User: What surface does the binder cover on this MarR family transcriptional regulator from Siphonobacter?
Target: MKKLTEDIIVTNLESQLGNSVAISFNMVNMLMVRLLDREYIRRGFTFQFDQVPVLAIVHLAGDSLLSQQDIATLIKRDKSSVRRSLQVLERDGYVQTLADTADKRKKLIRLTDKGKLVVEMAFSTASRFDDFLAKELSTDELDQLNQTLKKMHALYERQLAD
Starting binder: DDFDDDDREKRRRLRAAARELLPIVEQLFEVLDNNDDDDDERKERLRRVYHRLARLKDKLLDLADDVGIDDDEFDDLMDQIRILMRVLRELI

Folding the sequences together gives this model.
Amino acid sequence: MKKLTEDIIVTNLESQLGNSVAISFNMVNMLMVRLLDREYIRRGFTFQFDQVPVLAIVHLAGDSLLSQQDIATLIKRDKSSVRRSLQVLERDGYVQTLADTADKRKKLIRLTDKGKLVVEMAFSTASRFDDFLAKELSTDELDQLNQTLKKMHALYERQLAD
Amino acid sequence: DDFDDDDREKRRRLRAAARELLPIVEQLFEVLDNNDDDDDERKERLRRVYHRLARLKDKLLDLADDVGIDDDEFDDLMDQIRILMRVLRELI
């Protein structure tokens, strides 16, 4: 019973992968995220890939301190999700919370020295994933994929702005 | 066959050197997580990590000279070490 049900599910999934760009993209993304999370564990990081955008935006802000709301707006995530990510990142020593001198109820976020280190390592890890693909896919395949993804990104942004 | 055995031994040495990196990163995180050290103690501990990275880097470069490495794993290790050493220079 369970084995037969699993076989039917796998067969339907394989059919959907061959027939849908949206499903195929999501499945590829899920596998990429799992591979990156595995590499983060191997490097001793305690954060997961879905927390990298929070670290990245705080890093890119440089000396400009961002609030939780600023981060949520910039990375297009809801504030409660960002707060949960920041709690984990602060617990593990990657970020710290500072009081805003103008509004002491407002919390500002900065990277620790550990946080600066791991953000740069996380970027390097993602870059190595592209190198892995380059061993198996041709330059033409990768260029066409990037061009198509840029077109999809622009199309989806226009739809959301509608 | 002798070529194959030699390549296998060189790759084994590369993987052994690669395994040395994680303990060094763990040592670095311990230093960075410790808020009790004064600035001089912290910088001295950071210098010890930097020297461990430099020794590992030299070991990896020696291995590359022996085998003429064109290897993504080697390039990844060197990128990680370069990033770590650059950040450590800024902290010391």

Advisor: It covers a mostly helical face, where the target's hydrophobic F45, L117, V118 and M121 lie among charged residues such as R43, D113, K114, E120 and R128. The 92-residue minibinder meets it mainly with helices 1 and 3. All structures and binding outcomes here are computed, not measured. Each round mutates the incumbent, the best binder so far.

User: Is the D79P, Q80H, L84N variant predicted to be the better binder?

Advisor: No, it is predicted worse, and its placement is uncertain. In the starting binder, D79 pairs with the target's R128, while Q80 and L84 rest against its M121. Proline may distort helix 3, besides removing a charge.

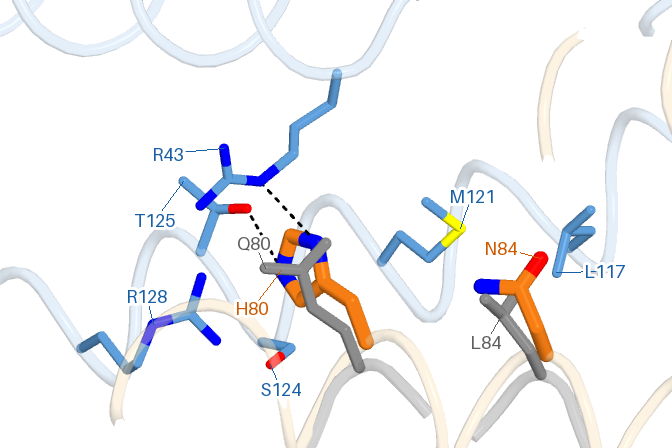
Q80H and L84N near target R43, L117 and M121, with old side chains gray, new ones orange and target residues blue. Here and below, any dashes link polar atoms that lie close in one sampled model; the discussion ignores those that don't recur across predictions.

User: Would you expect F29Y, R42L and D76S to loosen the binder's hold?

Advisor: Yes, the predicted hold loosens greatly, with no reliable pose. Binder F29 nestles among the target's F45, K114, L117 and V118, where a hydroxyl may fit poorly. The other mutations remove the charges that pair with target D113 and R43.

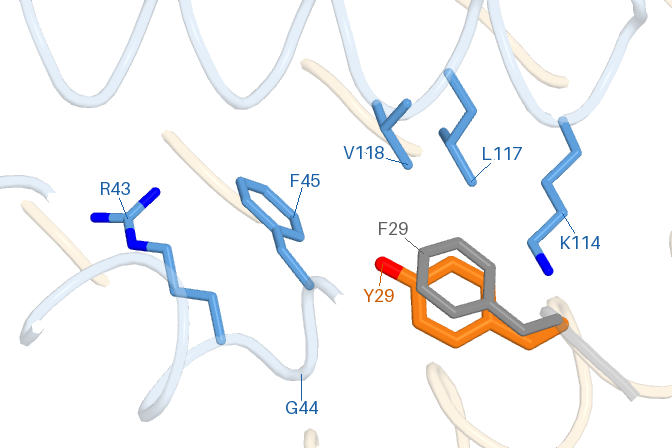
F29Y beside target F45, K114, L117 and V118.

User: Say whether F29V, D76W and L84Q raise binding.

Advisor: They don't; they lower predicted binding. The pose is unresolved, but valine shrinks the side chain facing target F45, tryptophan cannot form a salt bridge with target R43, and glutamine makes a hydrophobic contact polar.

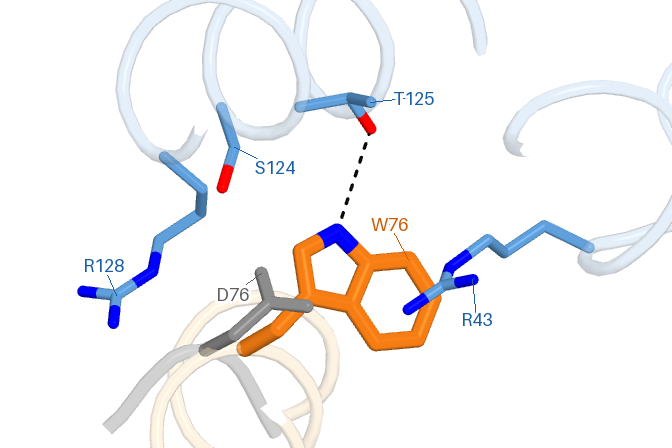
D76W near target R43 and R128.

User: Is the binder improved by L14I, D75K and Q80L?

Advisor: It appears not; predicted binding worsens sharply, without a dependable pose. Binder L14 has no lasting target contact, and D75 only grazes the target's R128. Leucine at 80 may suit the neighboring target R43 poorly.

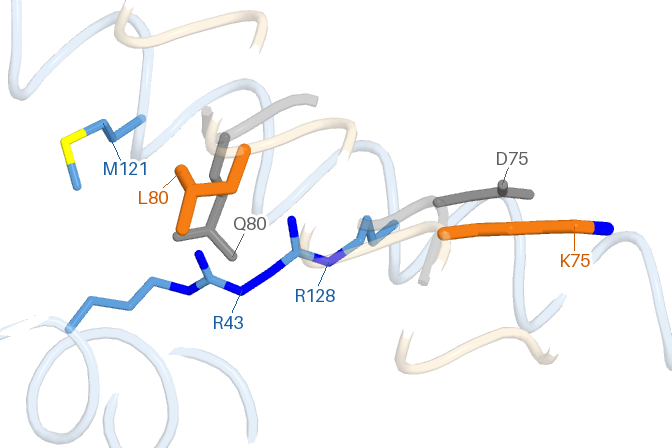
Q80L and D75K near target R43, M121 and R128.

User: Should I prioritize L21M, D75K and Q80D when choosing binders to make?

Advisor: Yes, predicted binding rises, and this becomes the incumbent. D80 keeps glutamine's contact with target M121 and adds salt bridges to target R43 and R128, as binder D72, D76 and D79 lose bonds to those arginines. M21 and K75 make no lasting contact. D75K also appears in the previous round, so the acid at 80 is the likeliest contributor, though it is not isolated.

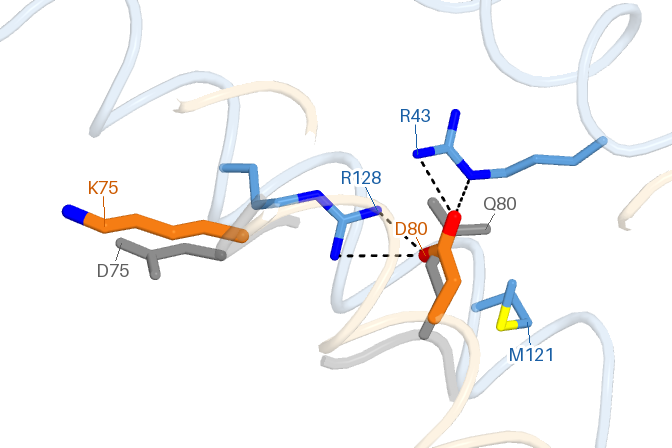
Q80D and D75K near target R43, M121 and R128.

User: True or false: compared with the incumbent, F29I, D33R and V87W change binding very little.

Advisor: False; predicted binding deteriorates badly, and the pose is uncertain. Binder D33 pairs with target K114, which arginine would probably repel. Position 29 loses its ring, and tryptophan may crowd target L117, where valine sits.

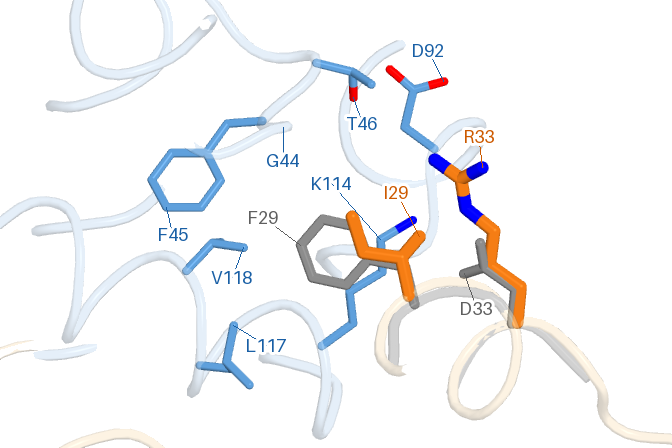
F29I and D33R, laid onto the earlier design's pose, near target F45, D92 and K114.

User: Is the D80H, I83F, L84K variant predicted to bind better?

Advisor: No, it is predicted far worse, with no trustworthy placement. It gives up the acid bridging the target's arginines, enlarges the side chain against target E120 and M121, and puts a charge beside hydrophobic target L117. Any of these could hurt.

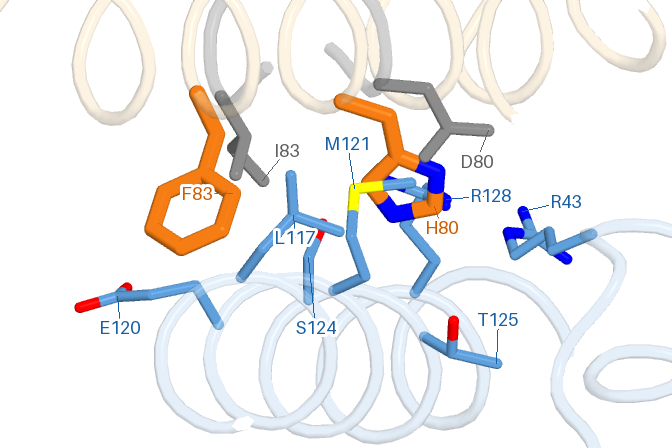
D80H and I83F, laid onto the earlier design's pose, near target R43, E120, M121 and R128.

User: Would you expect D72L, F74Y and V87N to loosen the hold?

Advisor: No, the predicted hold tightens greatly, making this the incumbent. At the start of helix 3, L72 trades a salt bridge with target K135 for packing against target D131, F132 and K135. N87 still meets target L117 and adds a hydrogen bond to target E120, while Y74 stays off the interface. Binder E90 also pairs with target K116, although binder L28 and F29 leave L117 and D76 nears the target's like-charged E39. The new packing and hydrogen bond plausibly both help.

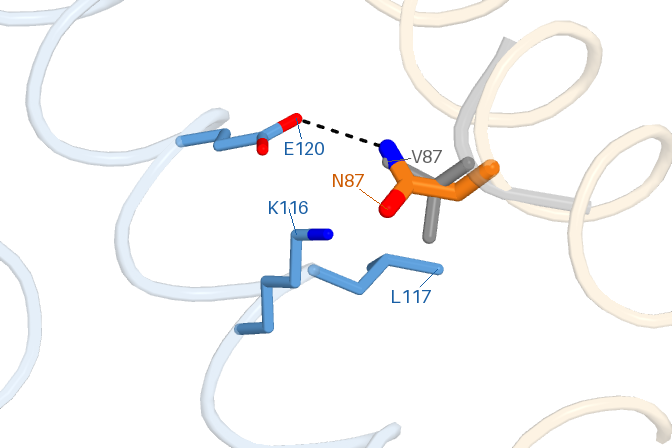
V87N beside target K116, L117 and E120.

User: Say whether D5A, V49I and L61A raise binding.

Advisor: They don't; predicted binding is flat, so the incumbent stays. None of these positions holds a target contact before or after, although binder F29 regains target L117.

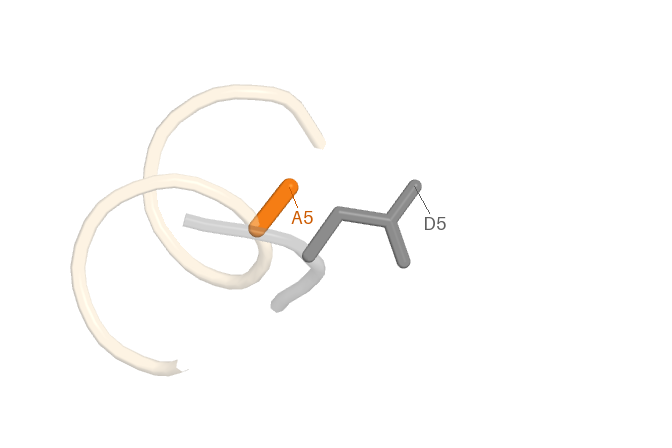
D5A, with no target residue close enough to draw.

User: Is the binder improved by Q27D, D36T and R48P?

Advisor: It appears not; predicted binding hardly changes. These sites in helix 1, a loop and helix 2 do not engage the target, which may be why even proline is tolerated.

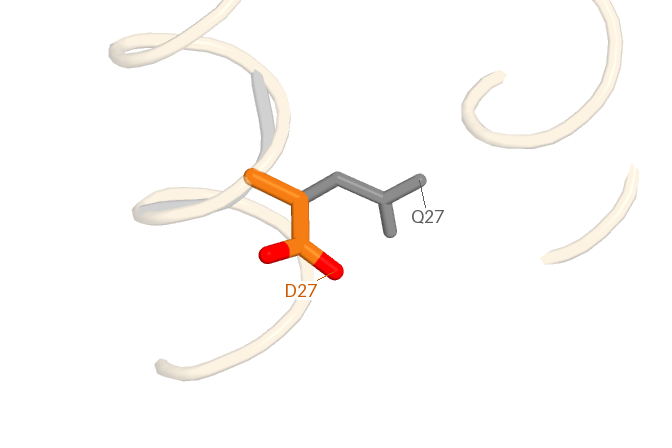
Q27D, with no target residue within drawing range.

User: Should I prioritize F29R, L32Q and L72V?

Advisor: No, predicted binding falls steeply, and no pose is dependable. Arginine brings charge to the pocket by target F45 and V118, glutamine replaces the leucine lying on target D113 and K114, and valine may fall short of target F132.

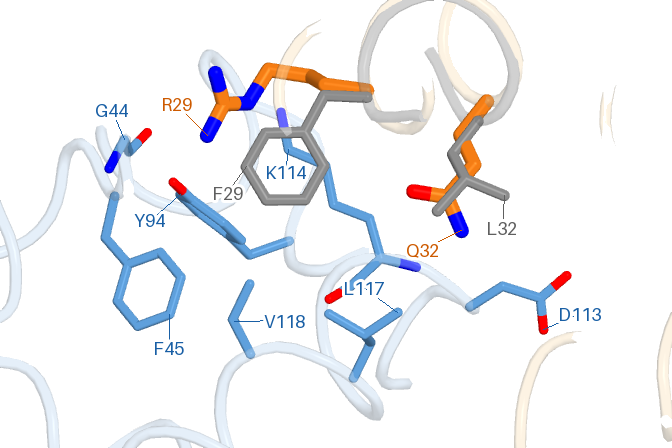
F29R and L32Q, laid onto the earlier design's pose, near target F45, D113, K114 and V118.

User: True or false: F29V, R42M and L72N change binding very little.

Advisor: False; predicted binding deteriorates greatly, leaving the placement unclear. Positions 29 and 72 both lose hydrophobic surface, and methionine cannot replace binder R42's salt bridge to target D113.

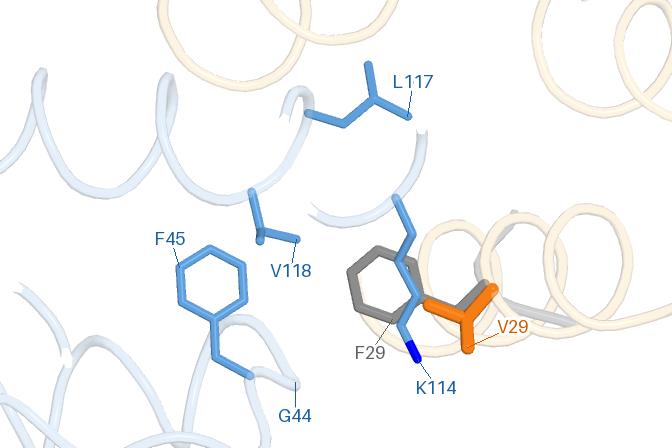
F29V near target F45, K114 and V118.

User: Is the L22D, D33E, L91Y variant predicted to be better?

Advisor: No, it is predicted far worse. E33 keeps the salt bridge to target K114, and Y91 adds a hydrogen bond to target D113. But position 22 no longer brushes the target's R42 to G44, and binder F29, L32 and E90 lose contacts with target F45, K114 and K116, respectively. Those losses probably outweigh the new bond.

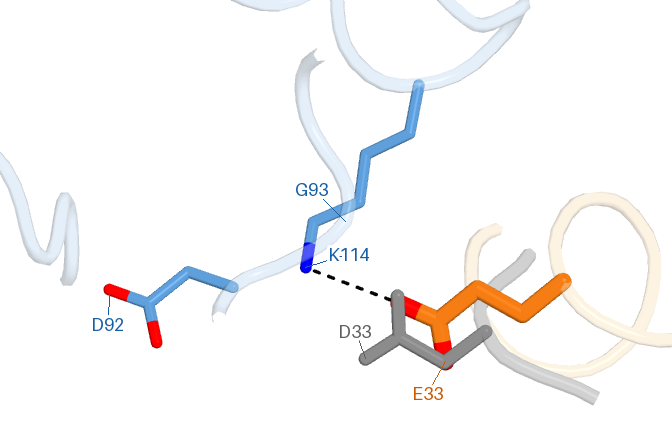
D33E near target D92, G93 and K114.

User: Would you expect D76E, D79E and L91M to loosen the hold?

Advisor: No, the predicted hold is about the same, and the incumbent stays. Both longer acids lose their salt bridges to target R128, though E76 still lies against it, and M91 meets target D113 as leucine does. Those bridges seem dispensable here, perhaps because binder D80 remains.

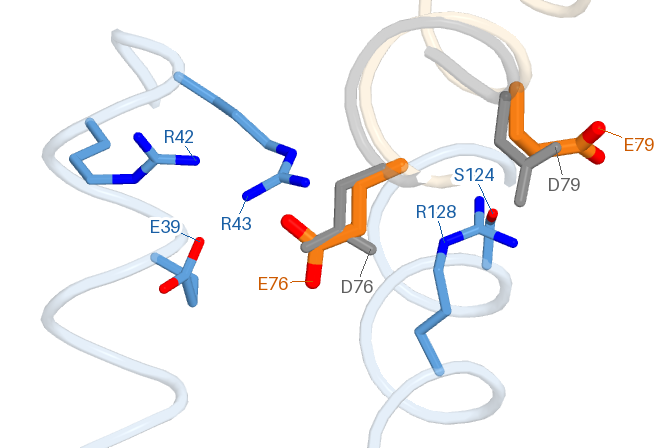
D76E and D79E near target E39, R43, S124 and R128.

User: Say whether L84W, N87D and L91K raise binding.

Advisor: They don't; they lower predicted binding greatly. W84 reaches target F45 and K91 pairs with target D113, but D87 swaps the hydrogen bond to target E120 for a like-charge approach. Binder L32 also loses target D113, and E90 loses target K116. Repulsion and crowding are both plausible causes.

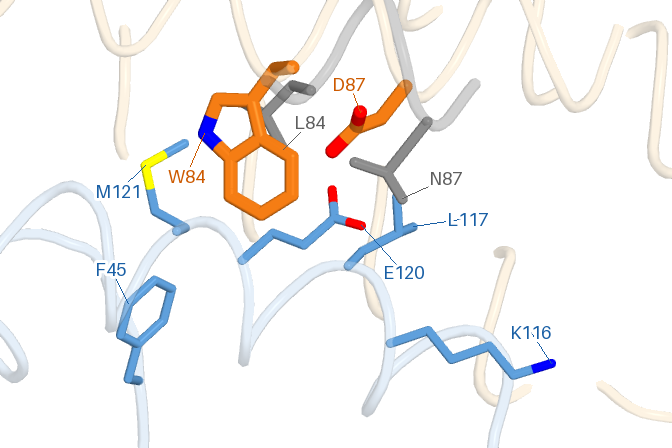
L84W and N87D near target F45, L117, E120 and M121.

User: Is the binder improved by D6E, L60V and L84A?

Advisor: It appears so; predicted binding improves, and this becomes the incumbent. Positions 6 and 60 stay off the interface. A84 only skims target L117 and M121, where leucine sits firmly, while binder L28 regains L117 and D80 leaves M121. A smaller side chain might let the helices settle, but the contacts do not clearly explain the gain.

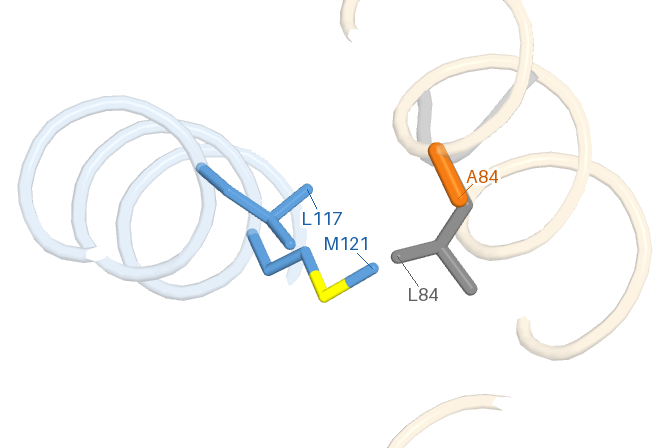
L84A beside target L117 and M121.

User: Should I prioritize L32V, A84V and E90K?

Advisor: No, predicted binding falls sharply. V32 scarcely reaches target D113 and K114, and K90 forfeits the salt bridge to target K116. V84 makes only light contact, like alanine. Binder L28, F29 and D33 also lose packing, suggesting that helix 1 sits less snugly.

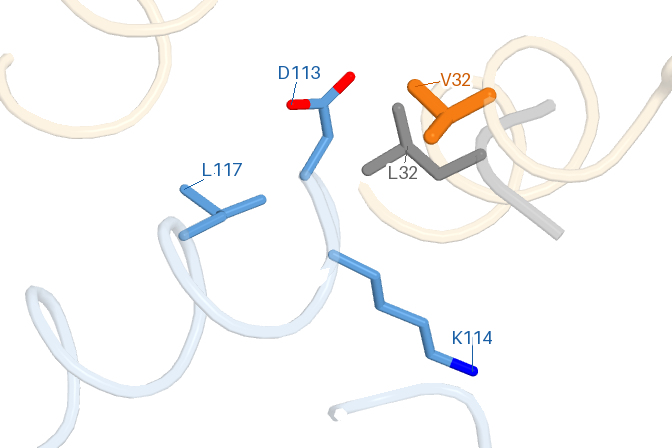
L32V near target D113, K114 and L117.

User: True or false: L22V, F29I and L91I change binding very little.

Advisor: False; predicted binding deteriorates. I29 keeps target F45 and K114 but misses V118, perhaps for lack of reach. V22 now grazes only target R42, I91 still meets target D113, and binder D79 loses its bridge to target R128.

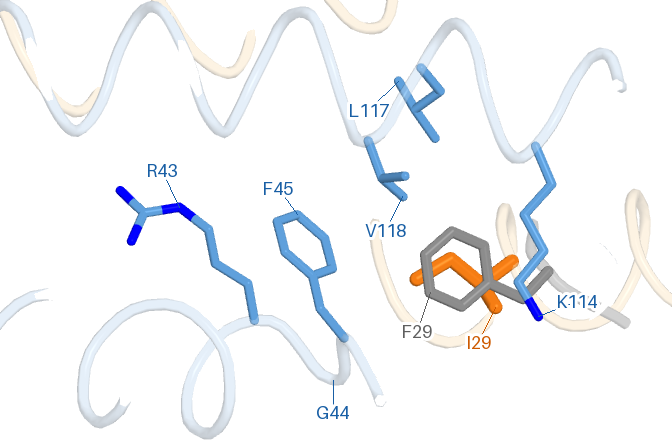
F29I near target F45, K114 and V118.

User: Which design comes out best overall?

Advisor: The one carrying D6E, L21M, L60V, D72L, F74Y, D75K, Q80D, L84A and V87N. It is predicted to bind far better than the start, with a confidently modeled interface.
Final binder: DDFDDEDREKRRRLRAAAREMLPIVEQLFEVLDNNDDDDDERKERLRRVYHRLARLKDKVLDLADDVGIDDLEYKDLMDDIRIAMRNLRELI

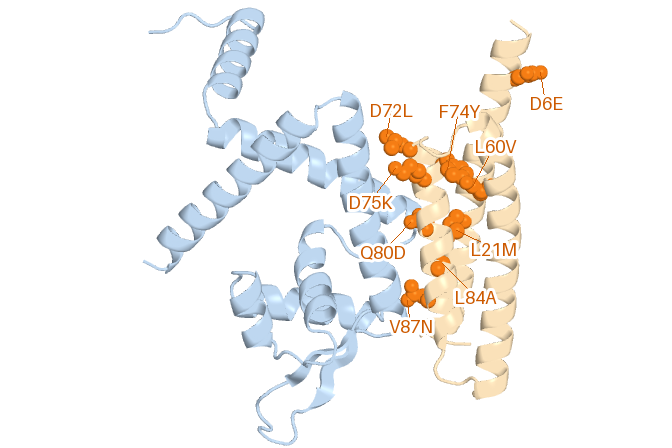
The final complex, with the target pale blue, the binder pale orange and side chains that differ from the start as orange spheres.

User: What does this target want from a binder?

Advisor: The predictions favor hydrophobic anchors: F29 against target F45 and V118, L32 against target D113 and K114, L72 against target F132, and I83 against target M121. Every variant replacing F29 fares worse, though each carries other mutations too.

Around these, they favor complementary charges: binder D80, supported by D76 and D79, toward target R43 and R128; D33 toward target K114; E90 toward target K116; and R42, K75 and R86 toward target D113, D131 and E120, respectively. Position 87 appears to suit a neutral hydrogen-bonding side chain, and position 84 a small one.

They argue against shortening the anchors or making them polar, placing an acid at 87, reversing the charge at 33 or 90, and putting bulky or polar residues at 84. Because mutations come in groups, each of these preferences is an inference.